Mutating a nanobody against a bacterial DUF4426 protein

The starting design is a nanobody of 118 residues, modelled against a bacterial DUF4426 domain-containing protein, with all three CDR loops and part of its framework touching the target. Every structure and outcome here is computed rather than measured.

Target sequence: MNTSRILCFLFLCMYSKVTPAAQYLDHGEHRIHYTTFSSMIIPPDVAKAHNIVRSEQRVILNLSVLKLDQSIPVLISGHVTNLLNQRFKLTFNEVVESDALYYLAHHQALEHDTLRYDILVKLTTDEAVPIKFLRRYD

Starting nanobody: QVQLQESGGGLVQAGGSLRLSCAASGSISSNNLRGWYRQAPGKEREFVAAISVLRVTNYADSVKGRFTISRDNAKNTVYLQMNSLKPEDTAVYYCAVPDEDLPDGAYWGQGTQVTVSS

Numbering runs sequentially along each chain, not by an antibody scheme. The nanobody's CDR1 rests on target Pro73, Val74 and Leu75, CDR2 reaches Glu94 and Val96, CDR3 runs beside Lys122, and the framework covers Thr124 and Thr125. Below, mutated residues are always the nanobody's, and their contact partners are the target's. Each variant is compared with the parent sequence, the best design so far.

The first variant carries Leu54Tyr and Val56Gln in CDR2, where Leu54 packs against Glu94 and Val96, and Val56 against Pro73 and Leu101. It ranks far worse, with no reliable placement on the target. Added bulk or polarity may suit this largely nonpolar patch poorly.

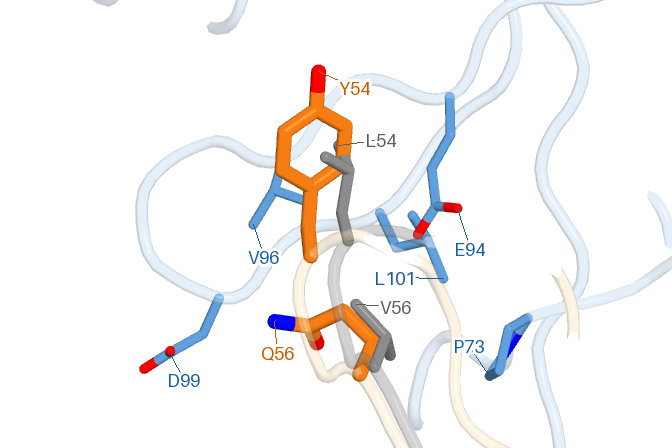
Val56Gln and Leu54Tyr near target Pro73, Glu94, Val96 and Leu101, with old side chains gray, new ones orange and target residues blue. Here and below, any dashes link polar atoms that lie close in one sampled model; the text follows the consensus of the predictions, so the two can differ.

Next come Leu33Tyr in CDR1 and Ser52Thr in CDR2. Leu33 lies against Pro73 and Val74, while Ser52 touches Pro73 and hydrogen-bonds to Glu94. The pair ranks far worse, and its pose is uncertain. Both side chains grow beside Pro73, so crowding is plausible.

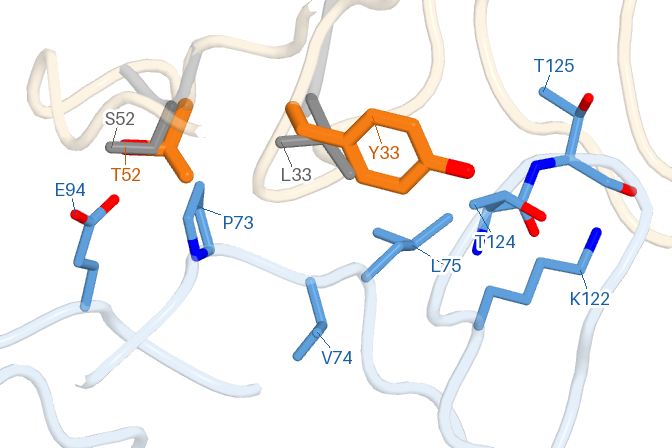
Leu33Tyr and Ser52Thr laid onto the parent's pose, near target Pro73, Val74 and Glu94.

In CDR3, Glu100Pro replaces an acid that forms a salt bridge with Lys89. Alone, it ranks far worse. Proline contacts Leu75 and Ser77 instead, and nanobody Tyr37 and Pro98 lose contacts with Thr125. Losing the charge while constraining the backbone probably unsettles the loop.

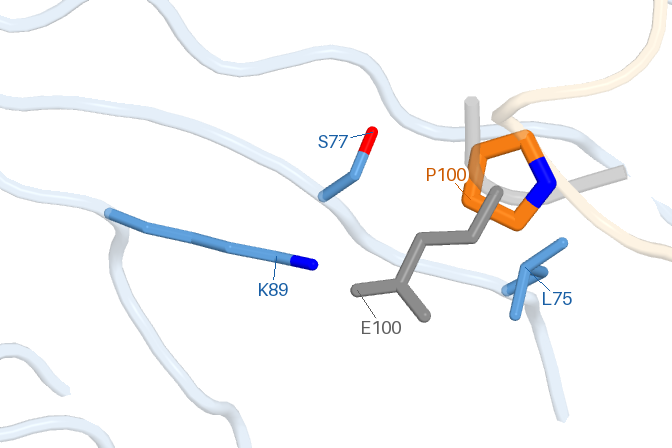
Glu100Pro with target Leu75, Ser77 and Lys89.

Arg34Met alters a CDR1 residue with no steady target contact. This variant ranks better and becomes the parent sequence. Methionine makes no steady contact either, but nanobody Asn58 gains a hydrogen bond to Lys67. The benefit seems indirect, perhaps through packing within the nanobody.

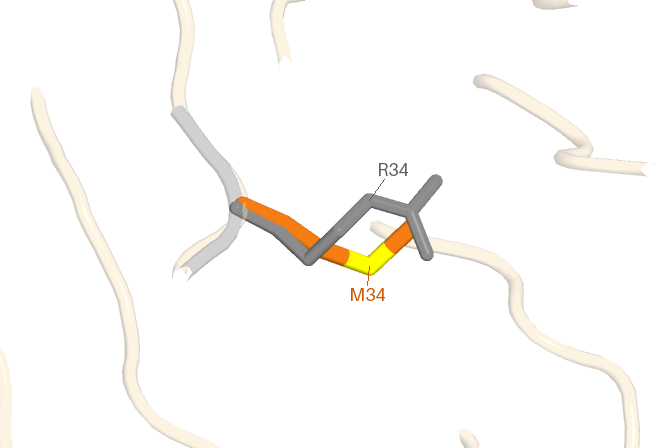
Arg34Met, with no target residue close enough to draw.

Leu33Val shortens the side chain on Pro73 and Val74, and Tyr59Asp changes a CDR2 residue whose backbone hydrogen-bonds to Lys67. Together they rank worse. Valine keeps both partners, but Asp59 only grazes Lys67, and nanobody Val56 leaves Pro73. A loosened CDR2 could be responsible.

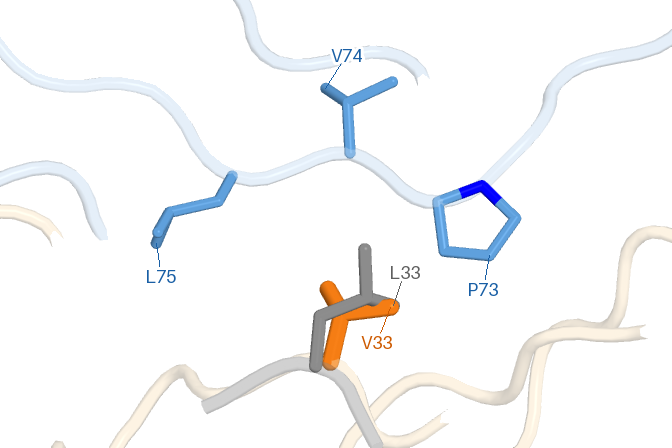
Leu33Val with target Pro73, Val74 and Leu75.

Leu33Arg, Leu54Gly and Gly105Arg affect the packing on Pro73 and Val74, the packing on Glu94 and Val96, and a CDR3 backbone bond to Lys122, respectively. The result ranks far worse, and no trustworthy pose emerges. Losing both leucines or placing positive charge near Lys122 could each do harm.

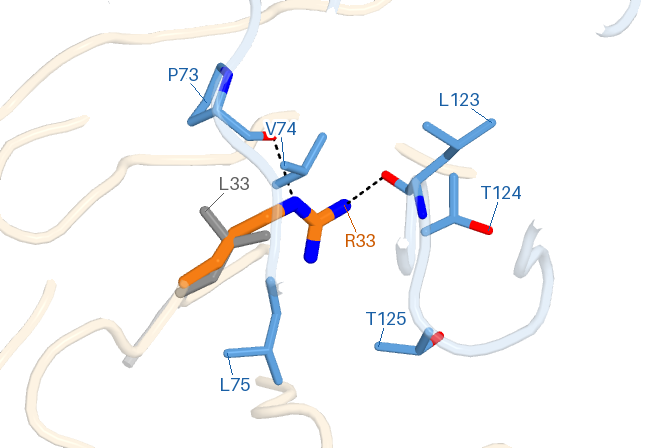
Leu33Arg near target Pro73, Val74 and Leu75.

Another variant combines Asn31Ser, Tyr59Gln and Glu100Leu. In the parent, CDR1's Asn31 hydrogen-bonds to Asn93 and the Phe92 backbone, Tyr59 bonds to Lys67, and Glu100 only brushes Lys89 and its neighbours. It ranks worse. Gln59 keeps the backbone bond and Leu100 packs against Leu75, Ile76, Ser77 and Lys122, but Ser31 loses the hydrogen bonds and nanobody Asp99 releases Lys122. The new packing apparently cannot offset such losses.

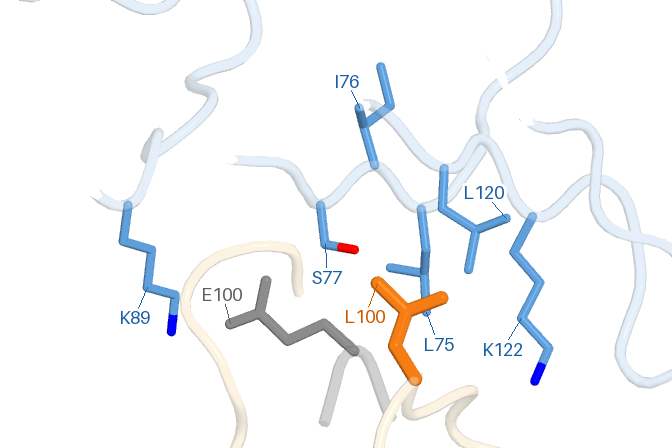
Glu100Leu among target Leu75, Ile76, Ser77, Lys89 and Lys122.

Asn31Tyr again changes the partner of Phe92 and Asn93, now alongside Asp99Tyr in CDR3, where the backbone bonds to Lys122. The ranking is about the same. Tyr99 keeps that bond, which needs no particular side chain, while Tyr31 has no steady contact. Asn31's bonds therefore look dispensable here.

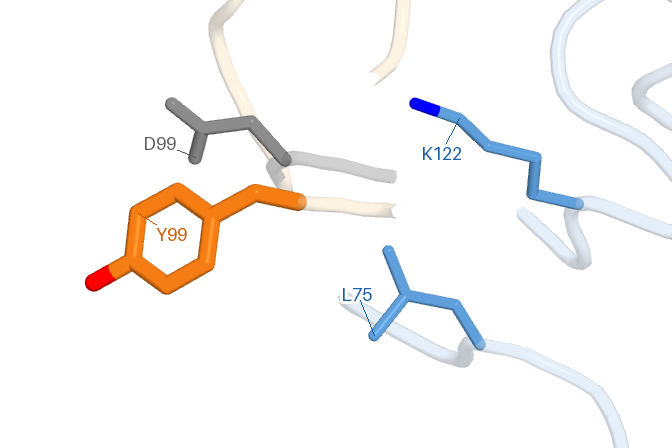
Asp99Tyr with target Leu75 and Lys122.

Asn31Asp, Leu33Tyr and Leu54Asn together alter the contacts with Phe92 and Asn93, Pro73 and Val74, and Glu94 and Val96. This combination ranks far worse. Asp31 still touches Asn93, Tyr33 adds Leu75, and Asn54 hydrogen-bonds to Glu94, though nanobody Pro98 leaves Thr125. These contacts do not readily explain so large a drop.

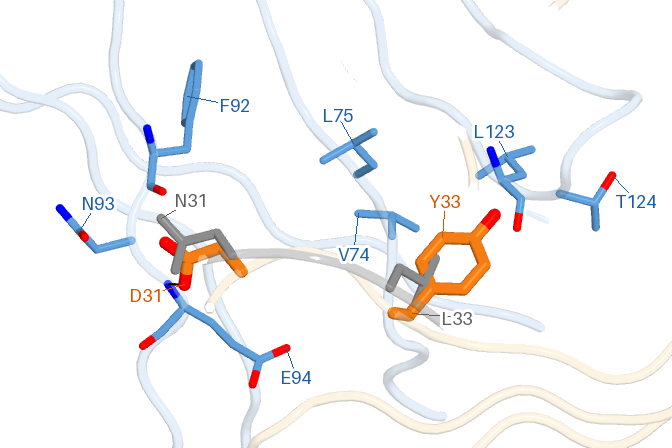
Leu33Tyr and Asn31Asp near target Val74, Leu75, Phe92 and Asn93.

Leu33Trp enlarges the residue on Pro73 and Val74, Val53Lys changes a CDR2 residue grazing Glu94, and Ala106Lys replaces a CDR3 contact with Thr125. The variant ranks far worse. The nanobody adopts a different pose, with Trp33 against Leu83, Leu84, Leu110 and Glu111, Lys106 beside Leu84 and Asn85, and Lys53 without a steady partner. The original site may lack room for these larger residues.

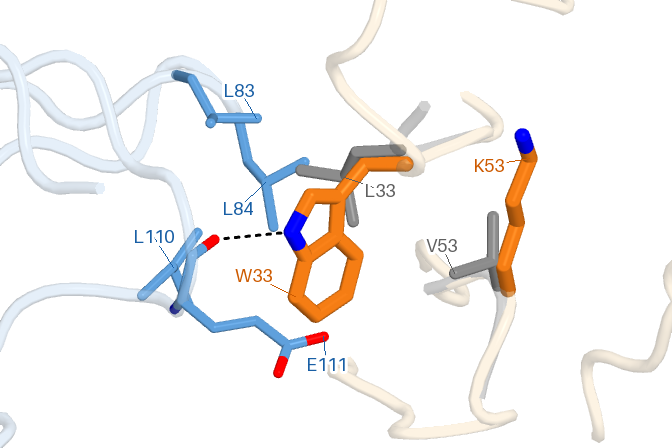
Leu33Trp and Val53Lys, with the old binder laid onto the new pose, near target Leu83, Leu84, Leu110 and Glu111.

Asn58Asp comes with Pro98Tyr. CDR2's Asn58 hydrogen-bonds to Lys67 and rests on Ile72 and Pro73, while CDR3's Pro98 touches Thr125. The pair ranks better, and both mutations are carried forward. Asp58 keeps its packing, forms a salt bridge with Lys67 and bonds to Thr124. Tyr98 spans Leu75, Lys122 and Asp126, hydrogen-bonding to the last. Charge pairing and fuller packing may both contribute.

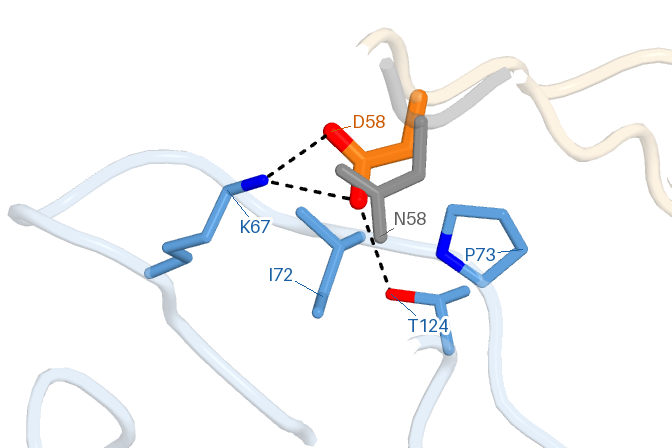
Asn58Asp with target Lys67, Ile72, Pro73 and Thr124.

Glu100Asp shortens the acid that, in this parent, bridges to Lys89. It ranks about level, so the parent stays. Aspartate keeps the salt bridge, suggesting that either length serves.

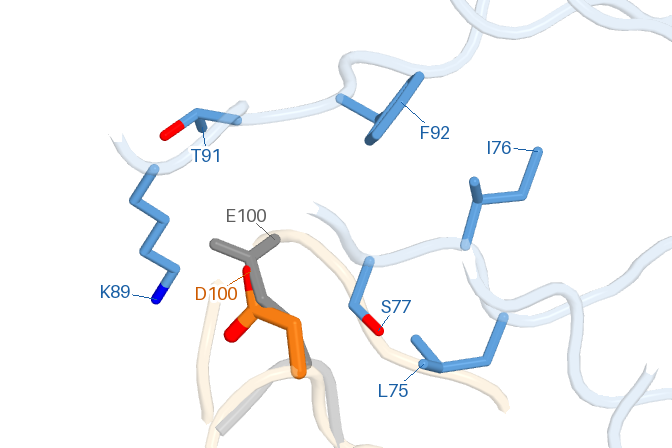
Glu100Asp near target Lys89, Leu75 and Ser77.

Ser52Thr and Tyr98Leu change the hydrogen-bond partner of Glu94 and the ring lying across Leu75, Lys122 and Asp126. Together they rank far worse. Thr52 keeps its bond and presses on Pro73 and Glu94, Leu98 loses Asp126, and nanobody Asp58 loses its salt bridge with Lys67. Threonine's extra methyl may displace CDR2.

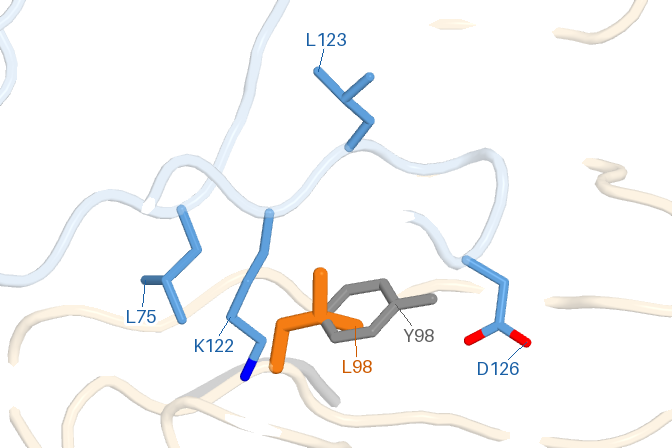
Tyr98Leu with target Leu75, Lys122 and Asp126.

Tyr98Leu is tried on the same parent with Ser52Gly, at the Glu94 contact, and Asp104Asn, at a CDR3 residue skimming Leu120 and Lys122. This variant ranks better and becomes the parent sequence. Gly52 and Asn104 make only faint contact, while Leu98 packs against Leu75, Lys122, Thr124 and Thr125, and nanobody Tyr37 regains Thr125. Since the previous variant also has Leu98, the difference lies at 52 or 104. Glycine plausibly gives the nanobody room to settle.

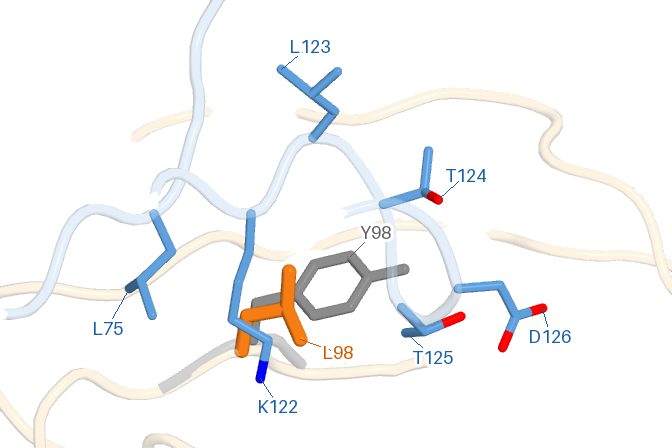
Tyr98Leu with target Leu75, Lys122, Thr124 and Thr125.

Gly52His adds a ring where glycine skims Pro73 and Glu94, and Leu98Tyr replaces the leucine packed between Leu75 and Thr125. The pair ranks far worse, with no dependable pose. Tyrosine was accommodated at 98 earlier, so crowding by histidine is the likelier cause.

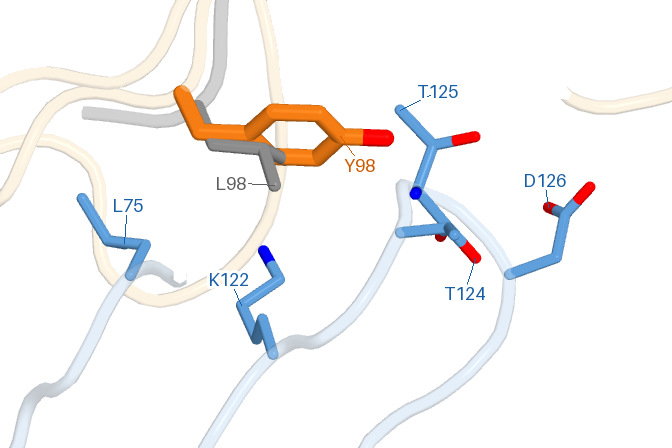
Leu98Tyr laid onto the parent's pose, near target Leu75, Lys122 and Thr125.

Leu98Pro changes that same packed leucine, while Leu102Met alters a CDR3 residue just reaching Lys122. This variant ranks far worse. Pro98 retains only Leu75 and Thr125, and although Met102 gains a backbone bond to Lys122, nanobody Pro103 loses its own. Thinner packing at 98 probably contributes.

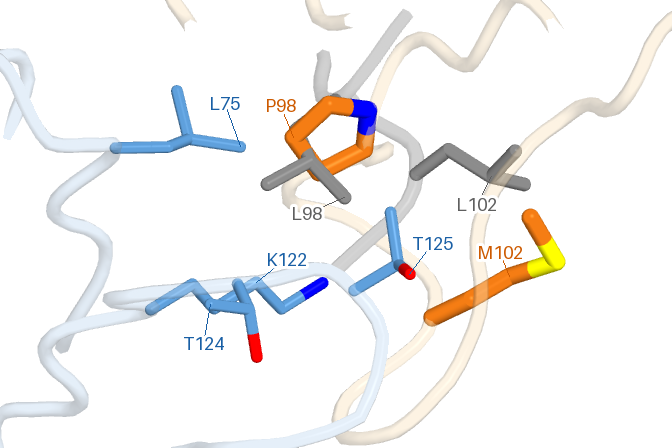
Leu98Pro and Leu102Met with target Leu75, Lys122, Thr124 and Thr125.

The best design overall carries Arg34Met, Ser52Gly, Asn58Asp, Pro98Leu and Asp104Asn. It ranks far better than the start, and its interface is predicted with confidence.

Final nanobody: QVQLQESGGGLVQAGGSLRLSCAASGSISSNNLMGWYRQAPGKEREFVAAIGVLRVTDYADSVKGRFTISRDNAKNTVYLQMNSLKPEDTAVYYCAVLDEDLPNGAYWGQGTQVTVSS

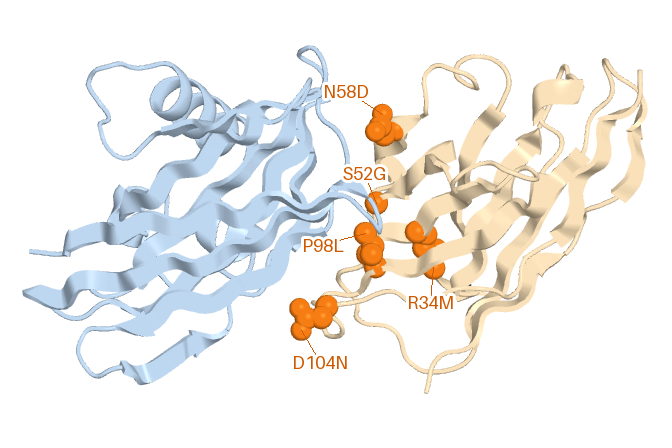
The final complex, with the target pale blue, the nanobody pale orange and side chains that differ from the start as orange spheres.

For this target, the predictions favor nonpolar packing flanked by acids. On the nanobody, they favor Leu33 against target Pro73 and Val74, Leu54 against target Glu94 through Val96, and a substantial side chain at 98, leucine in the best design, over target Leu75 and Lys122. Asp58 pairs with target Lys67, and either acid at 100 pairs with target Lys89, joined by Asp101 in the final design. Framework Tyr37, Phe47 and Trp108 cover target Thr124 and Thr125, while the CDR3 backbone holds target Lys122. Methionine is preferred to arginine at nanobody position 34, despite making no steady contact.

The predictions argue against proline at nanobody position 100, anything larger than serine at 52, and replacing the leucines at 33 and 54. Only the first of these is tested alone, so the others remain inferences from combined mutations.